# An antibody Fv against an archaeal ArsR family regulator

A methionine near the end of a helix, just before the chain turns into a loop, marked this site on an archaeal ArsR family transcriptional regulator. Both chains of the starting antibody Fv met there. All structures and binding outcomes described here were computed, not measured.

Target sequence: MSRCSKENLEKIKANILRIIYDESPKAISALEIANIEVRDKEFVLKLLREMEMSNLVKNVTNKFSRKSYWAMTDQTYNKYKELL

Starting design: VH: EVQLQQSGPELVQPGASVKISCKTSGYSFTWYQMHWVKQSHGKSLEWIGGIQPLLGLTSYKQSFKDKATLTVDKSSSTAYMELNSLTSEDSAVYYCATTPIPYWGQGTLVTVSA VL: DILLTQSPAILSVSPGERVSFSCRASQSVSNYLHWFQQRINGSPRLLIEYASNRKSGIPSRFSGSGSGTDFTLTINSVESEDIADYYCQQKDFDTITFGSGTKLEIK

Co-folded model of the target and the binder:
């Protein structure tokens, strides 16, 4: 992978993380994040799953919802806030 | 290409401490969680804990909370695990590994002499 | 705490046979169940993620199935290079659990 591609992905992840932080304590859908970032929803969902596995965000989707919803835990929110 | 290079084998006395390093390259260190895993000879894998380098968040298996301490140095892209108060039960190979893409270190053998 | 129970502890088969590895979770983990291979003296290697998604570079003879509490890893036709220990793994948000492992031997 090129250096520019790697740096672009990190910037996109940072933006997604900030969007989720700004929405806290309300969860935000992957579709809404994709609209804000002007990106394909499936691409955003892939990044969200990677970020979930990296302990940065959590899937909090209600089992009856057609949309996936994403949030921070309280612990993650407080740590992110400290870094701002 | 991704590399997770762990520090070399340790032969230590009971009651001592040891600090194992996991130096990384070839991926975004701060965006991947780092985990540590114990494997005693001939036994299964046992998760010790993990650290998220971007946020500094740690989590530990309950049985390791008083045994292991996880830290990172972001500037050198290096993760550390310190094991304290060593006993013969701590003799094992210890691995570092990432998520979501699971790259694994080569393992560090710790031998606690009787 | 989630417990992952793998059975049997040892599978002994002839080359070319189909084998299945079982992993049972003490509570539902949806599809957050992953399979690893560890050859003798090697580090673990991810085979299957999210119950059924084979990783790039993993031979097509490996497949995974299941959801909830019951999961299966299958090797369609065992080859000698498949001699290894096989582990299931569950990852929650901030924690990981490994199964007890199943050793695959070739007769």

Residues are numbered sequentially along each chain, not by an antibody scheme. Binder residues are called heavy-chain or light-chain, and each design was compared with its parent, the best design up to that point.

## The helix end at target Met53

The first design changed heavy-chain Gln33 to Lys, Thr99 to Gly and Pro100 to Gly. Gln33 had rested on target Ser54 and Asn55. In CDR-H3, Thr99 had hydrogen-bonded to the backbone of target Met53, and Pro100 had lain against target Glu50 and Met53. Predicted affinity declined from the parent's. Lys33 only grazed the target, neither glycine held a contact, and light-chain Lys91 lost its hydrogen bond to the Met53 backbone. Stripping side chains from CDR-H3 probably removed both packing and rigidity, although no single edit could be blamed.

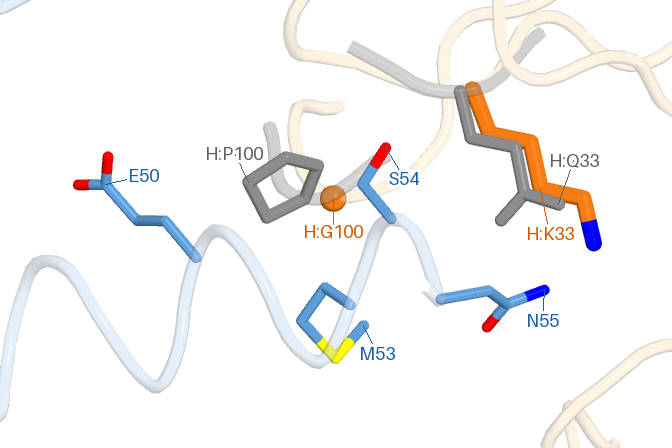
Heavy-chain Gln33 to Lys and Pro100 to Gly near target Glu50, Met53, Ser54 and Asn55, with old side chains gray, new ones orange and target residues blue. The close-ups each come from a single predicted structure, whose polar contacts are dashed; the description keeps to bonds found in a majority of the models.

The next design combined heavy-chain Thr99 to Gly with light-chain Asn31 to Asp and Phe93 to Thr. Thr99 had its bond to target Met53, Asn31 had no stable contact, and Phe93 had covered target Asn55, Val57, Lys58 and Thr73. This binder was predicted to stick about as well as the parent, which was kept. Gly99 just brushed the target and Thr93 lost contact, while Asp31 formed a salt bridge with target Arg49. The charge pair may have offset the losses, or each edit may have mattered little.

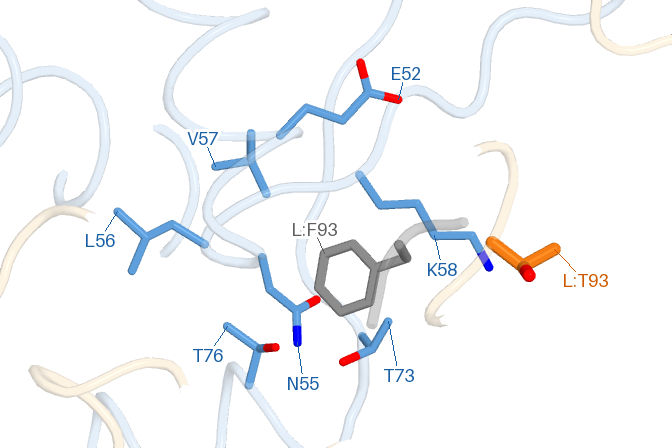
Light-chain Phe93 to Thr beside target Asn55, Val57, Lys58 and Thr73.

Light-chain Lys91 to His was then tried alone. This CDR-L3 lysine had leaned on target Met53 and hydrogen-bonded to its backbone. Under the edit, modelled binding was better, and the design became the parent. His91 kept the packing without the hydrogen bond, and heavy-chain Leu54 picked up target Leu83. A compact, largely neutral ring plausibly suited the methionine better than a flexible, charged chain that is costly to shield from water.

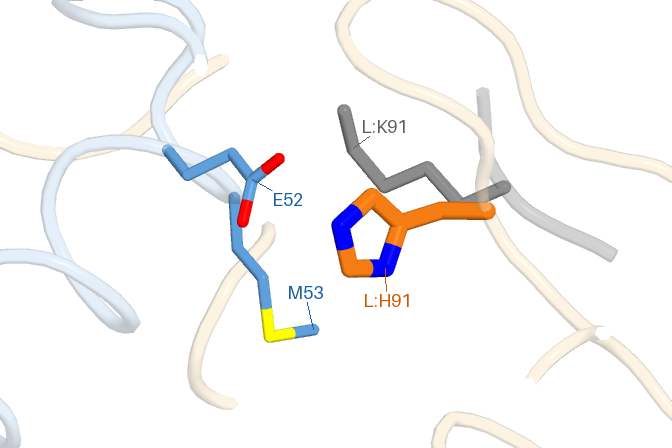
Light-chain Lys91 to His beside target Glu52 and Met53.

## The Asn55 loop and its flanking helices

Heavy-chain Leu57 to Met altered a CDR-H2 residue that had lain along target Gln75, Thr76 and Lys79. The computed effect on binding was essentially null, and Leu57 stayed. Methionine kept those neighbors and also reached target Asn55. Either hydrophobic side chain apparently covered this helix face adequately.

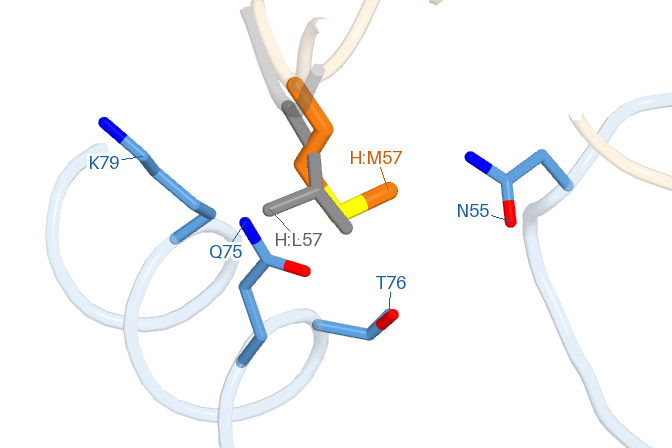
Heavy-chain Leu57 to Met among target Asn55, Gln75, Thr76 and Lys79.

Heavy-chain Gln33 to Met and Gly56 to Leu came together with light-chain Asn31 to Asp. In the parent, Gln33 had touched target Ser54 and Asn55 and hydrogen-bonded to the latter, while the other two positions had no lasting contact. Predicted affinity improved, and all three edits were carried forward. Met33 kept the packing, and Leu56 did not engage the target. Asp31 again paired with target Arg49, light-chain Tyr50 settled against that arginine, and light-chain Tyr32 gained packing and a hydrogen bond with target Glu52. This wider light-chain footprint was a plausible cause, but the edits were not separated, and the salt bridge had appeared earlier without a net gain.

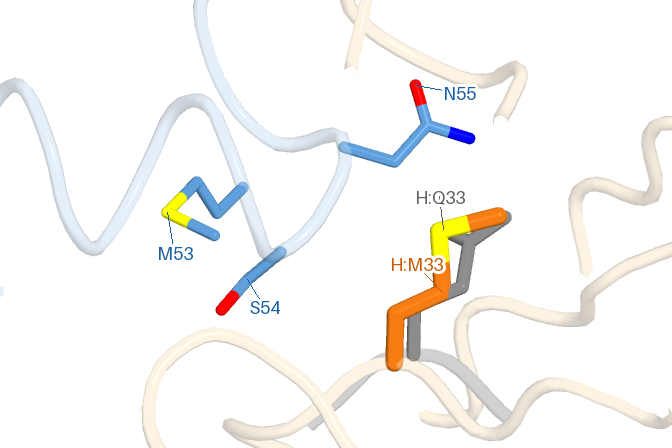
Heavy-chain Gln33 to Met beside target Met53, Ser54 and Asn55.

## CDR-H1 and the neighboring CDR-H3

Another design changed heavy-chain Tyr32 to Phe and Pro100 to Met. Tyr32 had only skimmed target Ser54, whereas Pro100 had sat against target Glu50 and Met53. The binder was predicted to stick worse than the parent and was dropped. Phe32 reached Glu50, but Met100 held only Met53. Heavy-chain Thr99, Gln52 and Leu54 lost packing with target Met53, Asn55 and Leu83, respectively. Proline restricts the backbone, so replacing it may have loosened CDR-H3, though this pair of edits could not establish that.

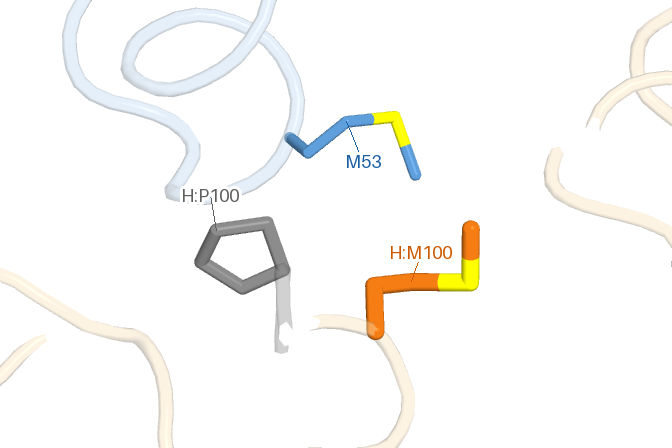
Heavy-chain Pro100 to Met near target Met53, with the old binder laid onto the new pose.

In CDR-H1, heavy-chain Tyr27 to Leu, Trp31 to Ile and Tyr32 to Trp were made together. The tyrosines had made glancing contact with target Lys6 and Ser54, respectively. Trp31 had spread across target Glu10, Lys13, Ala14, Leu17 and Leu56, with its backbone hydrogen-bonded to Ser54. Under these edits, modelled binding was far worse, and none was kept. Ile31 retained the backbone bond and Leu56 but lost the whole helix face. Leu27 made no stable contact, and Trp32 only grazed Glu10 and Ser54. Losing the broad ring at position 31 was the likeliest cause, though the other edits may have distorted the loop.

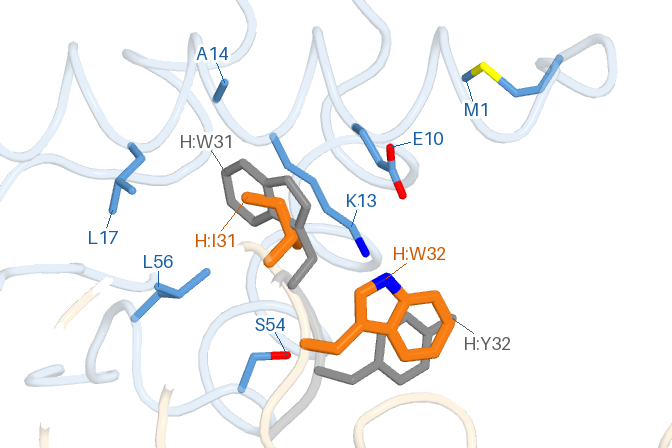
Heavy-chain Trp31 to Ile and Tyr32 to Trp near target Glu10, Lys13, Ala14, Leu17, Ser54 and Leu56.

## The Lys58 edge and CDR-H2

Light-chain Phe93 to Leu replaced the ring that had covered target Asn55, Val57, Lys58 and Thr73. Its predicted effect on binding was about null, so the parent stood. Leu93 retained only Lys58, and heavy-chain Leu57 lost target Thr76. The ring's wider coverage seemed to contribute little.

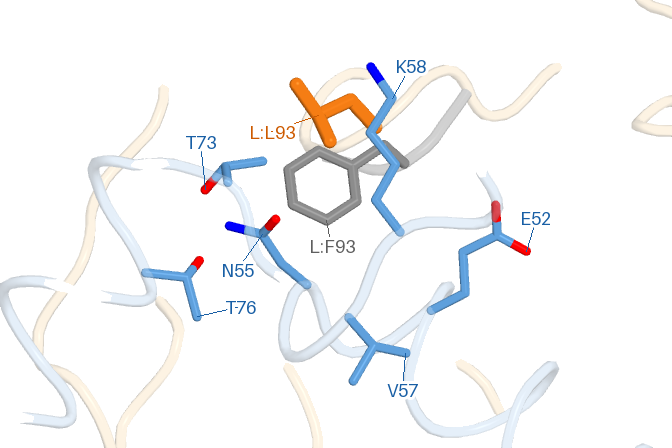
Light-chain Phe93 to Leu beside target Asn55, Val57, Lys58 and Thr73.

Heavy-chain Met34 to Thr and Thr58 to Leu changed two residues that had no persistent target contact. Computed affinity improved on the parent's, and both edits were adopted. Thr34 still made no contact, and Leu58 just brushed target Gln75. Elsewhere, heavy-chain Leu54 gained target Leu56, and heavy-chain Leu57 gained target Asn55. Heavy-chain Ser28 and Trp31 lost packing with target Glu10 and Leu17, respectively, and heavy-chain Gln52 lost its bond to the target Ser54 backbone. These mixed contacts did not explain the gain, which may have come from a shift in how the loops sat.

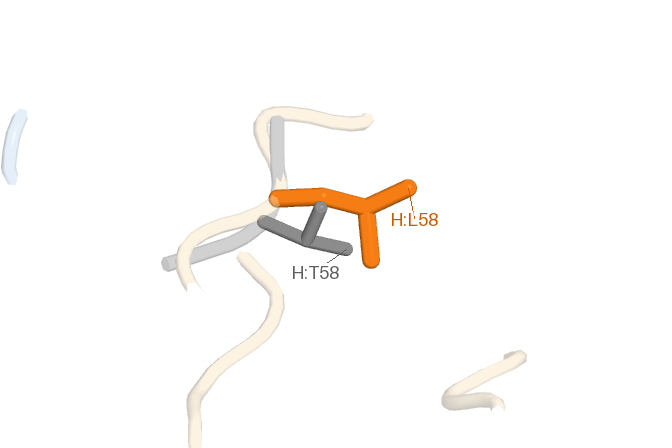
Heavy-chain Thr58 to Leu, with no target residue close enough to be drawn.

Heavy-chain Thr99 to Gly returned, now with light-chain Phe93 to Asn. Thr99 had packed against target Met53 and bonded to its backbone, while its own backbone bonded to target Ser54. Phe93 had rested on target Lys58 and Thr73. This binder was expected to stick worse than the parent and was set aside. Gly99 kept only the Ser54 bond, Asn93 scarcely reached target Asn55 and Lys58, and light-chain Tyr32 lost a hydrogen bond to target Asn59. A weaker hold on Met53 was a reasonable explanation, but Gly99 had been tolerated in one earlier combination, so Asn93 could have shared the responsibility.

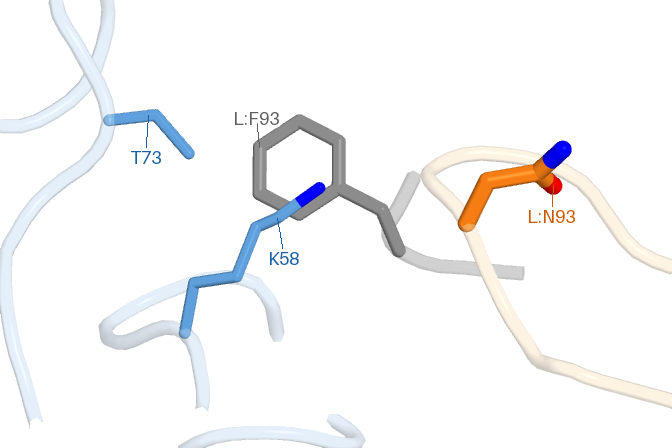
Light-chain Phe93 to Asn beside target Lys58 and Thr73.

Heavy-chain Gln52 to Val shortened a side chain that had spanned target Ser54 and Leu56. Under this edit, predicted binding was worse, and Gln52 was retained. Valine reached only Ser54. Heavy-chain Met33 and Leu57 both lost target Asn55, and heavy-chain Thr99 lost its Ser54 bond, although heavy-chain Trp31 regained target Leu17. A short side chain branched near the backbone probably left this central space underfilled.

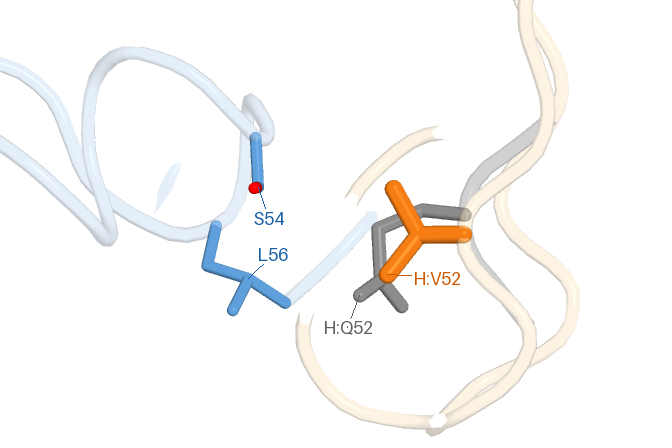
Heavy-chain Gln52 to Val beside target Ser54 and Leu56.

## Side chains around target Ser54 and Lys58

Light-chain Phe93 to Leu was repeated in the current parent, where the ring had touched target Lys58 and Thr73. The modelled effect was again about null, and the edit was not kept. Leu93 held Lys58 alone, and heavy-chain Trp31 recovered target Leu17. The aromatic ring appeared dispensable in both backgrounds.

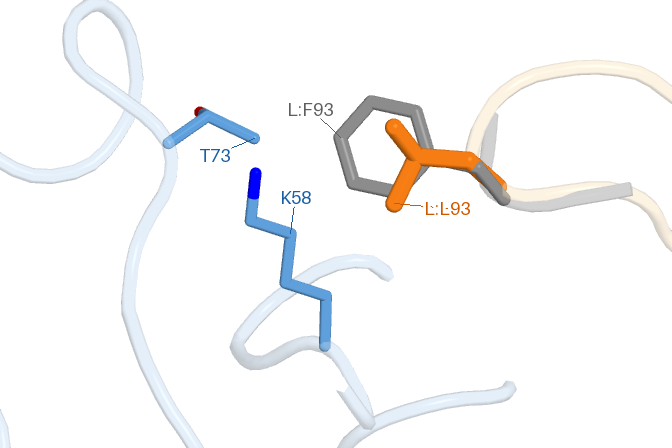
Light-chain Phe93 to Leu near target Lys58 and Thr73.

Heavy-chain Tyr32 to Phe, now on its own, removed the hydroxyl from a residue that had only skimmed target Ser54. Predicted affinity showed no real departure from the parent's, and Tyr32 stayed. Phe32 made the same faint contact. This pointed to heavy-chain Pro100 to Met as the cause of the earlier decline, although the parent had since changed.

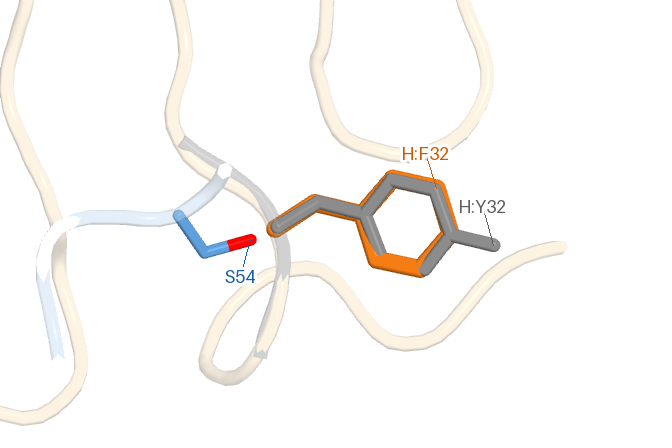
Heavy-chain Tyr32 to Phe near target Ser54.

Heavy-chain Gln52 to Leu was paired with light-chain Phe93 to Thr. Gln52 had contacted target Ser54 and Leu56, and Phe93 target Lys58 and Thr73. The binder was predicted to stick about as well as the parent, which remained in place. Leu52 kept both contacts, and Thr93 kept Lys58. CDR-H2 shuffled its contacts, with heavy-chain Leu55 trading target Leu56 and Tyr80 for Thr76, and the backbone of heavy-chain Leu58 bonding to target Gln75. Set against the valine result, this suggested that reach mattered more than polarity at position 52.

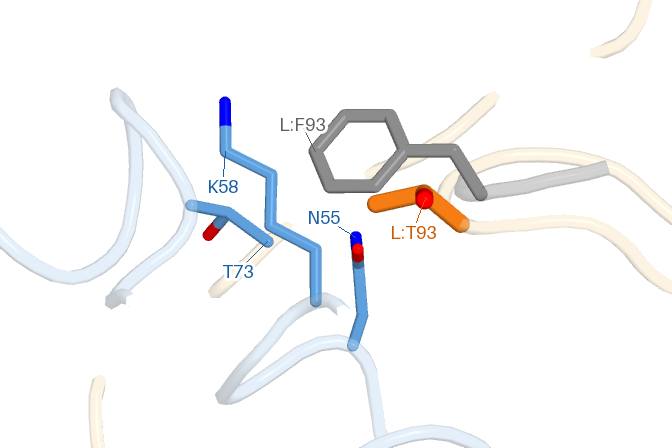
Light-chain Phe93 to Thr near target Asn55, Lys58 and Thr73.

Light-chain Phe93 to Ile put a branched aliphatic group where the ring had met target Lys58 and Thr73. Under this edit, computed binding was essentially unaffected, and Phe93 stayed. Ile93 only grazed both residues, further evidence that close packing at this edge was optional.

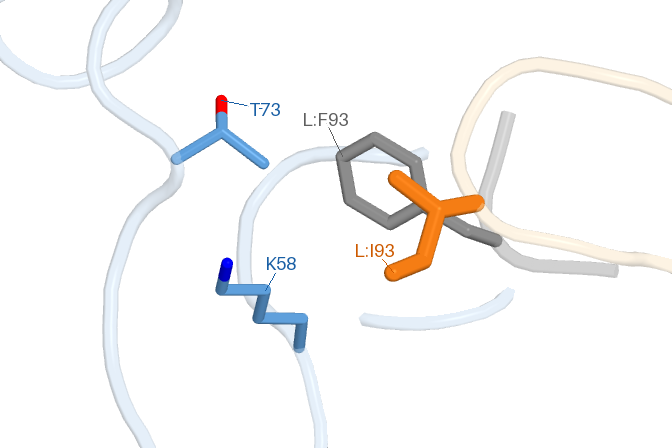
Light-chain Phe93 to Ile beside target Lys58 and Thr73.

## The helix face at target Ala14

Heavy-chain Trp31 to Tyr exchanged the ring that had covered target Glu10, Lys13, Ala14 and Leu56, at a position whose backbone bonded to target Ser54. The predicted effect was about null, and the parent was retained. Tyr31 preserved all those contacts, and heavy-chain Ser28 regained packing on Glu10. Unlike isoleucine, either flat aromatic ring seemed able to lie over the small alanine and the nonpolar stems of its charged neighbors.

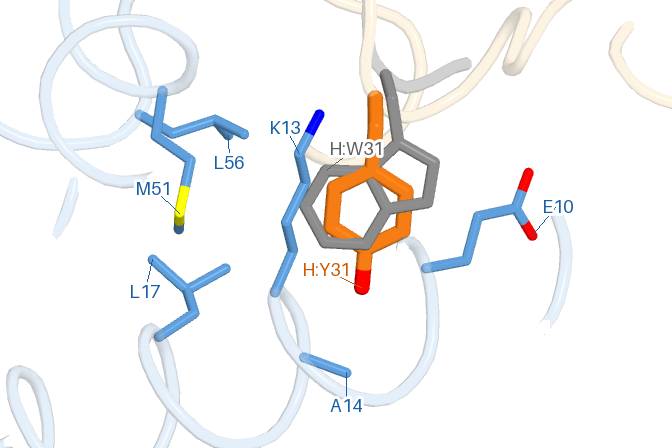
Heavy-chain Trp31 to Tyr near target Glu10, Lys13, Ala14, Leu17 and Leu56.

## The whole interface

The best design carried heavy-chain Gln33 to Met, Met34 to Thr, Gly56 to Leu and Thr58 to Leu, with light-chain Asn31 to Asp and Lys91 to His. It was predicted to bind far better than the start, and its interface was modelled with confidence.

Final design: VH: EVQLQQSGPELVQPGASVKISCKTSGYSFTWYMTHWVKQSHGKSLEWIGGIQPLLLLLSYKQSFKDKATLTVDKSSSTAYMELNSLTSEDSAVYYCATTPIPYWGQGTLVTVSA VL: DILLTQSPAILSVSPGERVSFSCRASQSVSDYLHWFQQRINGSPRLLIEYASNRKSGIPSRFSGSGSGTDFTLTINSVESEDIADYYCQQHDFDTITFGSGTKLEIK

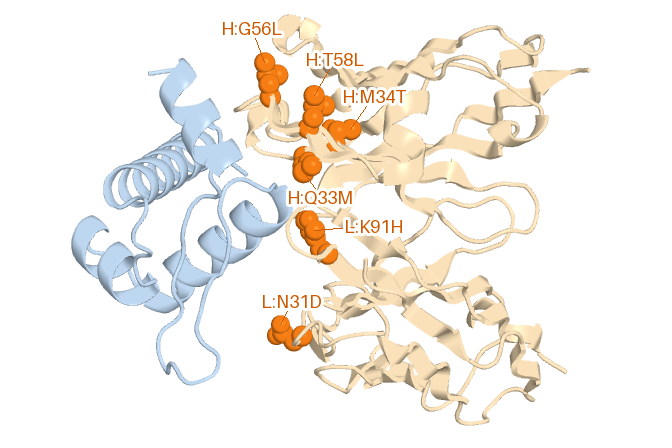
The whole final complex, with the target pale blue, the binder pale orange and side chains that differ from the start as orange spheres.

The predictions favored close packing around target Met53 from light-chain His91 and heavy-chain Thr99 and Pro100. Of these, His91 had the clearest support, as the only gain from an isolated edit. The target's Ala14 helix face suited a broad aromatic residue, Trp or Tyr, at heavy-chain 31. Target Ser54 and Leu56 suited a side chain with the reach of Gln or Leu at heavy-chain 52.

Heavy-chain Met33 against target Asn55 and light-chain Asp31 opposite target Arg49 were favored as part of a group, as were the heavy-chain edits at 34, 56 and 58, which made little or no contact. Heavy-chain 57 accepted Leu or Met, and light-chain 93 accepted Phe, Leu or Ile, with no predicted gain from switching.

The predictions argued against valine at heavy-chain 52. Less directly, they also argued against replacing heavy-chain Pro100, losing the aromatic ring at heavy-chain 31, and combining heavy-chain Gly99 with light-chain Asn93.